Mutations in a designed minibinder against a DUF6950 domain protein

The target is a DUF6950 domain-containing protein from Micavibrio aeruginosavorus. Its site poses a mixed chemical problem. A helix offers small side chains (A57, A60, T61, A62, A65) around I64, leaving little to grip. Beside it stand the aromatics F24, W26 and F103, while E72 and R120 carry opposite charges. A binder must cover the apolar surface closely and still satisfy those charges. Everything here, structures and outcomes alike, is a model's prediction; nothing was measured at the bench.

Target sequence: MIHKLKNWPGAFASALSHAQSKPFIWGENDCCLFACNCILAITGVDLARTFRGYNTANEATAHIAGYGGLYELVSAICREHGMPEIPPRQARRGDPVLFEGGFGLTLGICVGDKIVAPGRNSLSSYGILKGLHAWRIE

The 64-residue binder has three helices. In the starting model, helices 1 and 2 lie along the target's small-residue helix, the loop after helix 2 reaches F24 and W26, and helix 3 faces F103.

Starting binder sequence: MDEAYKEYMDQFNFLKNYLRERGRSPRLAIKVIKSYLGDMFLSEEEERIFRRAFEEFKRELERE

Predicted starting complex, target first:
């Protein structure tokens, strides 16, 4: 169902570059929307279509709570779009990865040997070994 | 400082009440809040205040 577009490497690079220049903003450039924006660039499919339009932390956490947690939310949406769960060390460029951040579980995108996610004013990176769950985009 | 602490407690209580209103366990708020801070967007001071509020929130929830 979901698959990478012909021009996906350039589109992905552009999405990363765009996110690199933005601060963390709930409803624009938070960990979930950053990942969905990258996947939208890679595949043309907006995995966030049912929950875009929020702009507060309360709204974001309500969406997560509706699924029973961040893993449950990501797993359900990925399953709906035919993205199988894979071991994090098998993730490739553009694959979403749940990882253990500084305080708890968060979402990023694999860029090869690293995971990237929004930080305060730019993207932060983490080694792929911090990954706990990943999903394959074909 | 006191303002930030109050804001975090208000956010946590919003989520607790949101869950309760929908017939869900308010303890699910703990799991959701932890995933909320799994990144690098908080400063060291902000994180310290957040952790203090979160520990108090967890204690209050246990007494309920």
């Amino acid at each position: 169902m979901i698959h990478k577009l012909k021009n996906w490497p350039g589109a992905f690079a552009s999405a990363l570059s765009h996110a690199q220049s933005k601060p963390f903003i709930w409803g624009e450039n938070d960990c979930c929307l950053f990942a969905c924006n990258c996947i939208l660039a890679i595949t043309g499919v907006d995995l966030a279509r049912t929950f875009r339009g929020y702009n507060t932390a309360n709204e974001a956490t309500a969406h997560i709570a509706g699924y029973g947690g961040l893993y449950e939310l990501v797993s359900a949406i990925c399953r709906e779009h035919g993205m199988p769960e894979i071991p994090p060390r098998q993730a490739r460029r553009g694959d979403p990865v749940l990882f253990e951040g500084g305080f708890g579980l968060t979402l990023g995108i694999c860029v090869g040997d690293k995971i990237v996610a929004p930080g305060r004013n730019s993207l932060s990176s983490y080694g792929i070994l911090k990954g706990l769950h990943a999903w394959r985009i074909e | 400082m006191d303002e930030a602490y109050k804001e975090y407690m208000d956010q946590f209580n919003f989520l607790k009440n949101y869950l309760r209103e929908r017939g869900r366990s308010p303890r699910l708020a703990i799991k959701v809040i932890k995933s909320y801070l799994g990144d690098m967007f908080l400063s060291e001071e902000e994180e310290r205040i957040f952790r203090r509020a979160f520990e108090e929130f967890k204690r209050e929830l246990e007494r309920e």

1. The first mutant carried L15K and V32T. Binder L15, in helix 1, touched target T61; binder V32, in helix 2, lay against target T61, I64 and A65. The pair was predicted to be strongly deleterious, and the baseline stayed as it was. The model could not place this mutant with confidence, so there are no new contacts to read. A likely reason is that a charged lysine and a more polar threonine suit this apolar surface poorly.

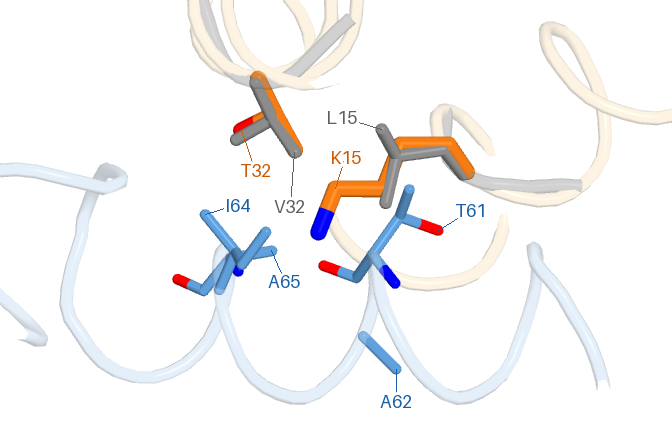
Close-up of L15K and V32T, the variant laid onto the earlier design's pose, with the old side chains gray, the new ones orange, and target T61, A62, I64 and A65 blue. Each close-up shows one of several predicted models, with close polar atoms joined by dashes; only those that persist from model to model count as bonds in the text.

2. The next mutant combined S35I with F41Y. Binder S35, in helix 2, contacted target L70 and L105, and binder F41, in the loop before helix 3, contacted target F24 and W26. This mutant was a far poorer predicted binder, and the baseline was kept. Its placement was too uncertain to show what either new side chain did. The tyrosine's added hydroxyl may be unwelcome beside two aromatics, but the pair cannot be separated.

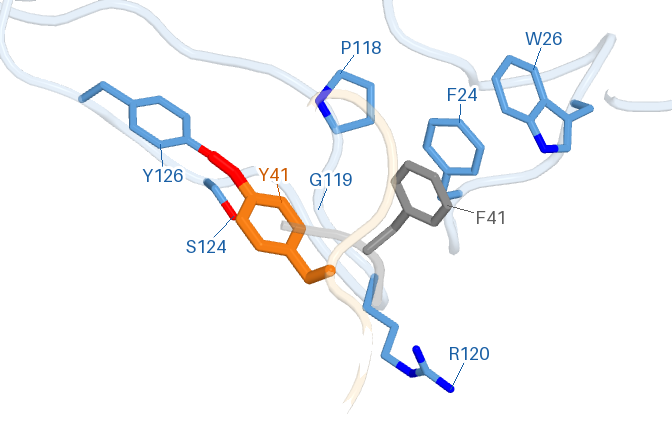
Close-up of F41Y with target F24, W26, P118, G119, R120, S124 and Y126.

3. Y36V and F41L came together. Binder Y36, in helix 2, rested on target W26, and binder F41 on target F24 and W26. The mutant underperformed the baseline in silico and was not carried forward. V36 reached target W26, T61 and I64. L41 kept F24 but lost W26, while its backbone hydrogen-bonded to target R120; binder M40 gained contact with F24. Leucine's lack of an aromatic face for W26 may be part of the cost.

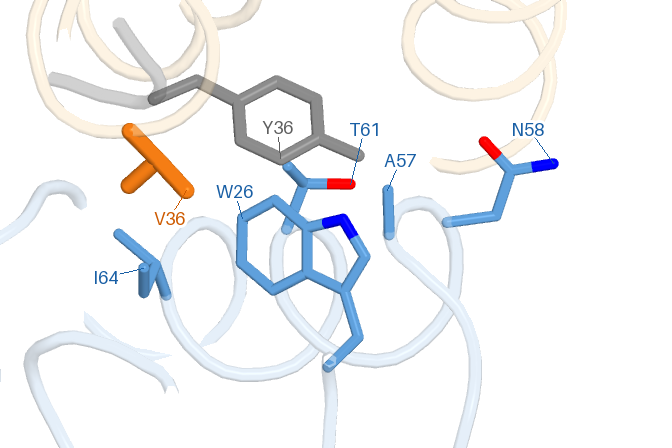
Close-up of Y36V with target W26, A57, N58, T61 and I64.

4. Here F41L was paired with L28E. Binder L28, near the start of helix 2, sat against target G68, and F41 covered target F24 and W26. The calculation strongly disfavored the mutant, leaving the baseline unchanged. No reliable pose emerged. Replacing an apolar side chain with a negative charge at position 28, not far from target E72, is a plausible problem, though F41L may have contributed.

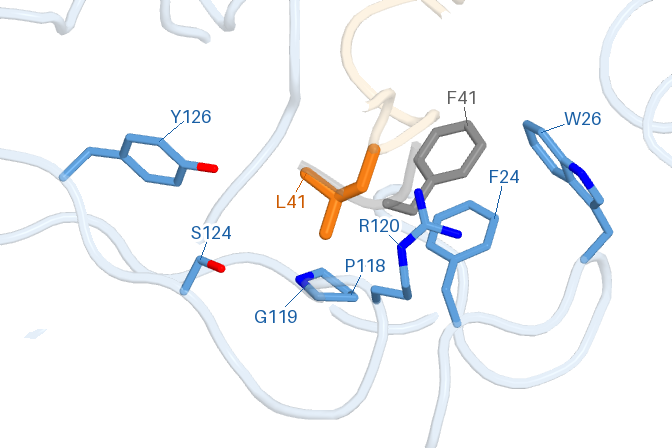
Close-up of F41L with target F24, W26, P118, G119, R120, S124 and Y126.

5. This mutant held L19M and R24L. Binder L19, in helix 1, contacted target A65; binder R24, in the loop between helices 1 and 2, made only light contact with target A65, G66 and G68. Together they were predicted to destabilize the complex severely, so the baseline stood. With the new pose uncertain, and the old contacts so modest, the size of the drop remains unexplained.

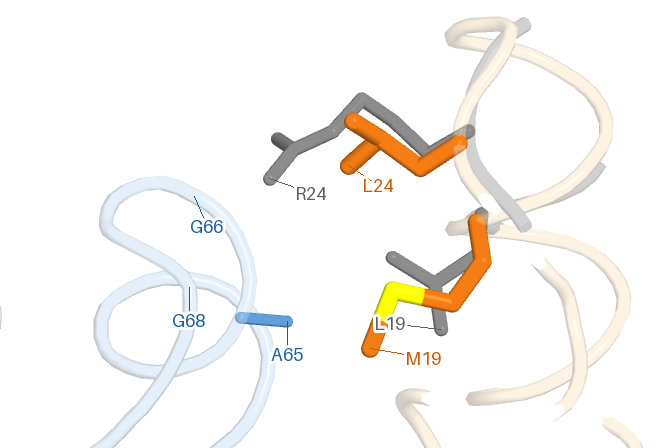
Close-up of L19M and R24L with target A65, G66 and G68.

6. I33W and S43Q were tried next. Binder I33, in helix 2, grazed target F103, and binder S43, in the loop before helix 3, grazed target R120. The mutant was predicted to be roughly neutral, and the baseline was retained. W33 now covered target W26, A57 and T61, Q43 gained firmer contact with R120, and binder L28 reached A65. However, binder F41 lost W26, which may have offset these gains.

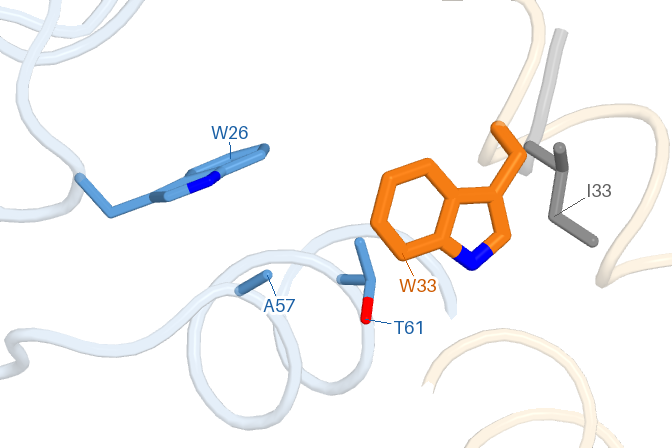
Close-up of I33W with target W26, A57 and T61.

7. Three mutations were combined: F14Q, L28M and F54V. Binder F14, in helix 1, lay against target N58, L28 against target G68, and F54, in helix 3, against target F103. The result was a much poorer predicted binder, and the baseline did not change. The model gave no trustworthy placement. Losing two aromatic side chains at once is the simplest suspect, but the three effects cannot be divided.

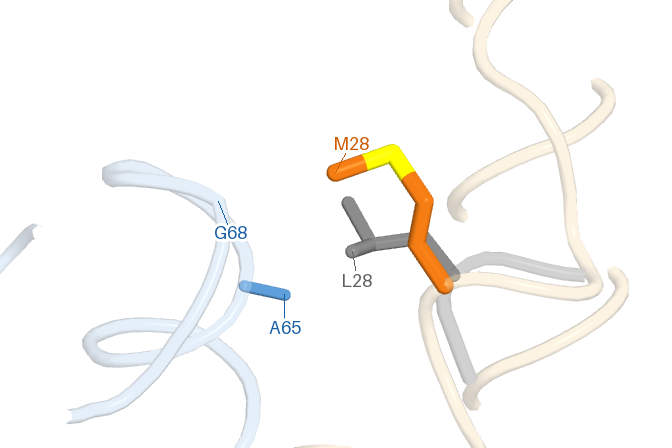
Close-up of L28M, the variant laid onto the earlier design's pose, with target A65 and G68.

8. F14W was joined by R24Q. Binder F14 contacted target N58, and R24 lightly touched target A65, G66 and G68. The mutant fell far below the baseline in silico and was dropped. Its pose was not dependable either. Tryptophan keeps the aromatic character but is larger than phenylalanine, so a tight fit beside N58 is one possible explanation.

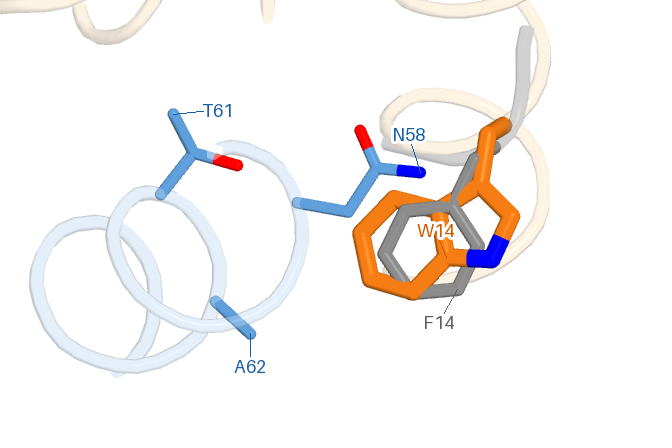
Close-up of F14W with target N58, T61 and A62.

9. D39G and M40G changed neighboring residues in the loop after helix 2. Binder D39 brushed target T106, and binder M40 rested on target Y126. This mutant was favored by the calculation and became the new baseline. G39 lightly touched T106 and Y126, and G40 lightly touched G119, R120 and Y126. Glycine's small size and flexibility may let the loop settle more easily against the target; which of the two matters more is unknown.

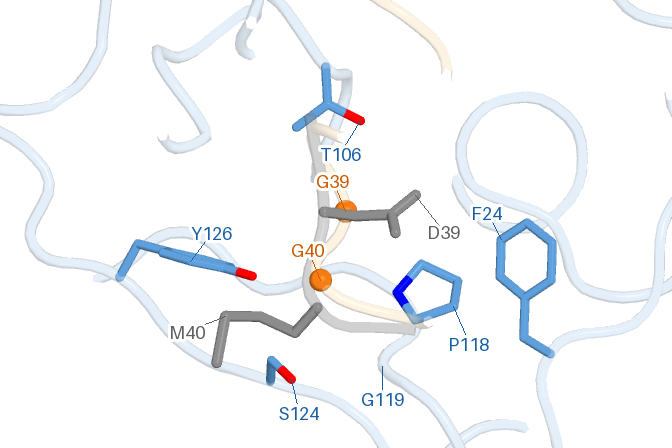
Close-up of D39G and M40G with target F24, T106, P118, G119, S124 and Y126.

10. On that baseline came L19V and E44D. Binder L19 contacted target A65, while binder E44, in helix 3, had no steady target contact. The mutant outperformed the baseline in silico and replaced it. V19 touched A65 only lightly, D44 still contacted nothing steadily, and binder L28 gained A65. The smaller valine may have made room for L28, although E44D's share is unresolved.

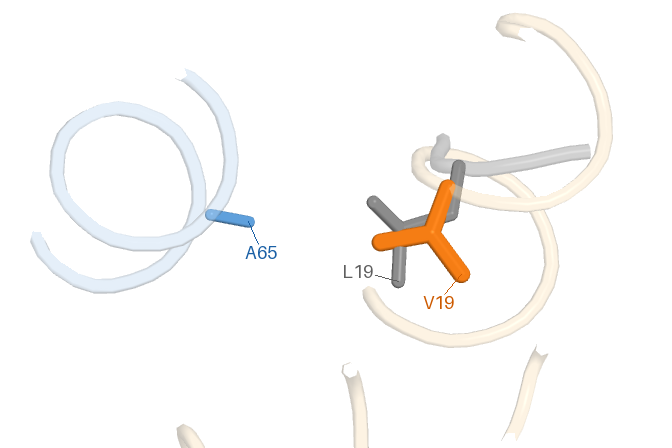
Close-up of L19V with target A65.

11. The adjacent helix 2 mutations K34V and S35V were tested together. Binder K34 lightly touched target F103, G104 and L105, and S35 contacted target L70 and L105. The pair was predicted to be deleterious, so the baseline held. V34 touched only G104, and V35 kept L70 but lost L105. Binder E47 gained F103, while F54 lost it and F41 lost G119. Valine's shorter side chain probably cannot span what lysine's did.

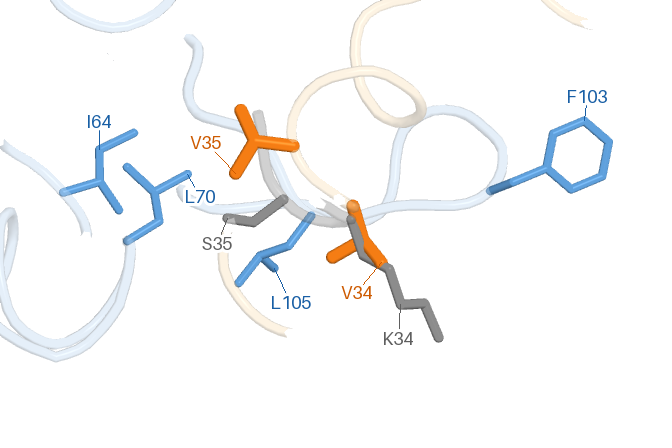
Close-up of K34V and S35V with target I64, L70, F103 and L105.

12. K6A and L42K formed the next mutant. Binder K6, in helix 1, had no steady target contact, and binder L42, in the loop before helix 3, lightly touched target R120. The complex was predicted to be greatly destabilized, and the baseline remained. K42 still brushed R120, and binder D44 gained a salt bridge to it, but binder F41 lost F24, W26 and G119. Placing lysine beside arginine brings like charges together, which may have disturbed the loop.

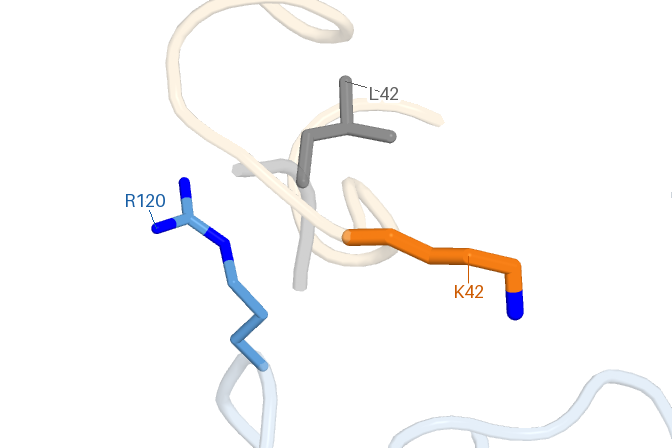
Close-up of L42K, the old binder laid onto the new pose, with target R120.

13. V19M and L28I altered two apolar positions. Binder V19 lightly touched target A65, and L28 contacted target A65 and G68. The mutant was a poorer predicted binder and was set aside. M19 made fuller contact with A65, I28 kept only G68, and binder Y36 lost A60. More contact at position 19 did not bring a better prediction; the larger methionine may crowd its neighbors.

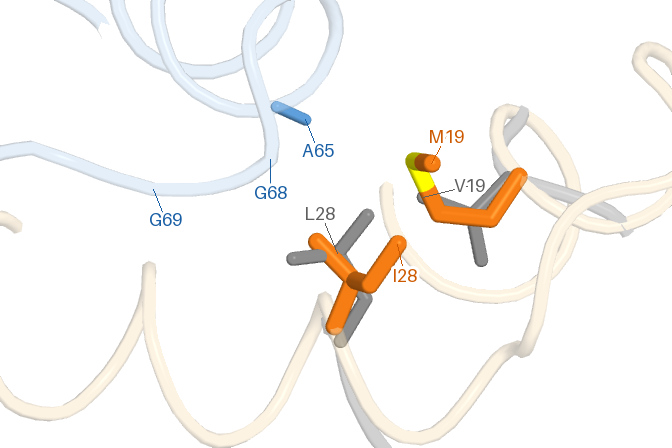
Close-up of V19M and L28I with target A65, G68 and G69.

14. Y18F, L42K and F54L were combined. Binder Y18, in helix 1, contacted target A62 and A65; L42 grazed target R120; F54 contacted target F103. The calculation disfavored this mutant by a wide margin, and the baseline was kept. F18 preserved both contacts, K42 still grazed R120, and L54 lost F103. Binder F41 left F24 and W26 for F103, L28 lost A65, E47 gained F103, and D44 formed a salt bridge with R120. F41 was also displaced in the earlier L42K mutant, so lysine at 42 is a reasonable suspect.

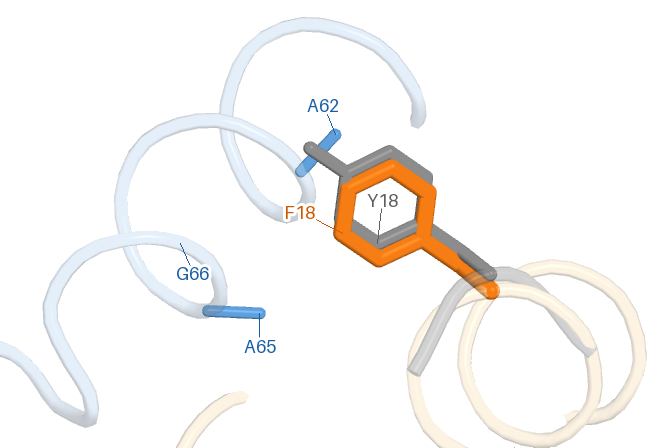
Close-up of Y18F with target A62, A65 and G66.

15. L28M was paired with F50K. Binder L28 contacted target A65 and G68, and binder F50, in helix 3, contacted target F103. The mutant was predicted to be strongly deleterious and was rejected. M28 kept G68 but lost A65, K50 still lay against F103, and binder S35 lost L105. Exchanging an aromatic ring for a charged chain beside F103 probably hurt, though L28M may have added to the loss.

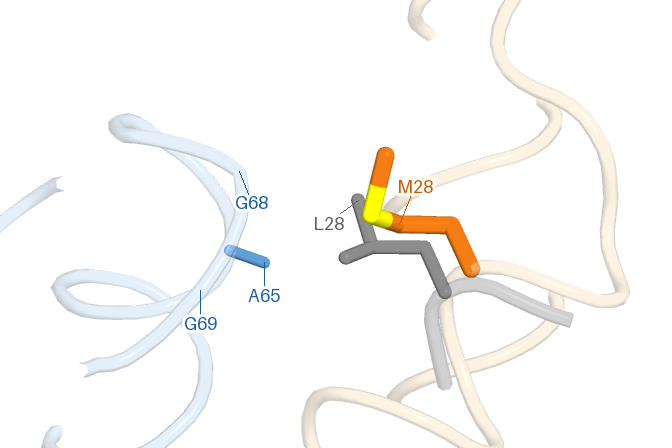
Close-up of L28M with target A65, G68 and G69.

16. Q11D and K31L followed. Binder Q11, in helix 1, lightly touched target A57 and N58. Binder K31, in helix 2, hydrogen-bonded to the backbone of target G68 and formed a salt bridge with target E72. This was a far poorer predicted binder, and the baseline stayed in place. D11 touched only N58, and L31 only grazed G68 and G69. Binder Y36 gained a hydrogen bond to the C32 backbone but lost C31; E47 gained F103 as F54 lost it. Leucine cannot replace lysine's charge opposite E72, the likeliest reason.

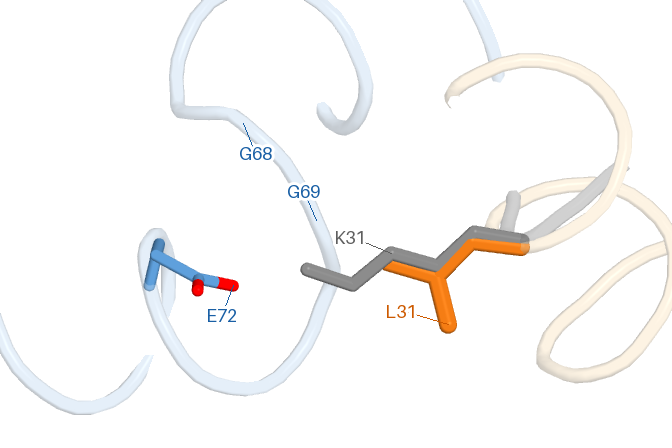
Close-up of K31L with target G68, G69 and E72.

17. The last mutant carried Y18F, P26D and Y36V. Binder Y18 contacted target A62 and A65, and P26, near the start of helix 2, had no steady target contact. Y36 met target W26, D30, C31, C32, A60 and I64 and hydrogen-bonded to D30. The mutant was predicted to be beneficial and became the baseline. F18 kept its contacts, D26 made none, and V36 held W26, T61 and I64. Binder S43 gained R120, and E47 gained F103 while F54 lost it. With so many tyrosine contacts gone, the interface alone does not explain the improvement.

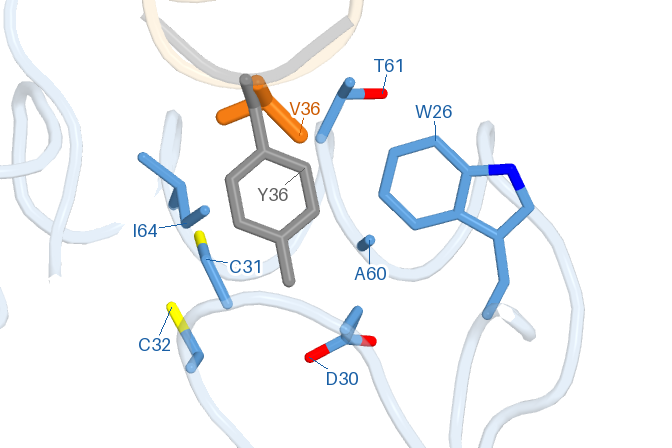
Close-up of Y36V with target W26, D30, C31, C32, A60, T61 and I64.

That last mutant is the overall best, and its predicted advantage over the starting design is large. It carries Y18F, L19V, P26D, Y36V, D39G, M40G and E44D.

Final binder sequence: MDEAYKEYMDQFNFLKNFVRERGRSDRLAIKVIKSVLGGGFLSDEEERIFRRAFEEFKRELERE

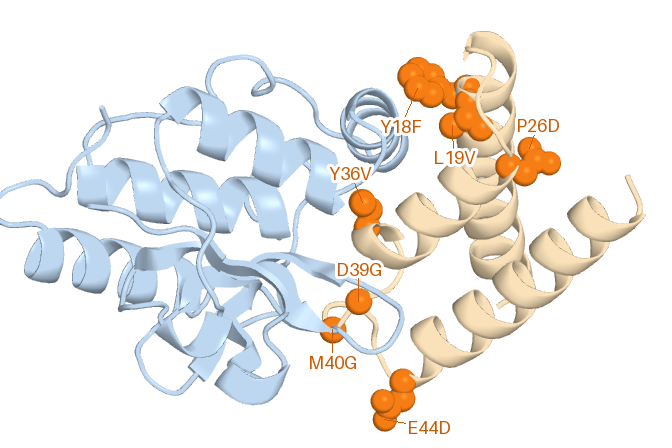
The whole final complex, target pale blue and binder pale orange, with the side chains that differ from the start as orange spheres.

What this target wants from a binder, as far as the predictions go, is an apolar surface with a few well-placed charges. Along the target's small-residue helix, they favor apolar side chains at binder positions 15, 18, 28, 32 and 36. Phenylalanine at 14 and 41 looks hard to replace, since every substitution tried there lost, always alongside another mutation. Position 19 seems to prefer modest valine to methionine. K31 should keep its positive charge for target E72, and E46 pairs with target R120 in the final model. Near target F103, F50 is best left aromatic. Glycines at 39 and 40 suit the loop as a pair. The clearest things to avoid are lysine at 42, beside R120, and charge where the target's helix needs apolar cover. Because mutations were always tested in groups, each of these lessons is a lead to test singly.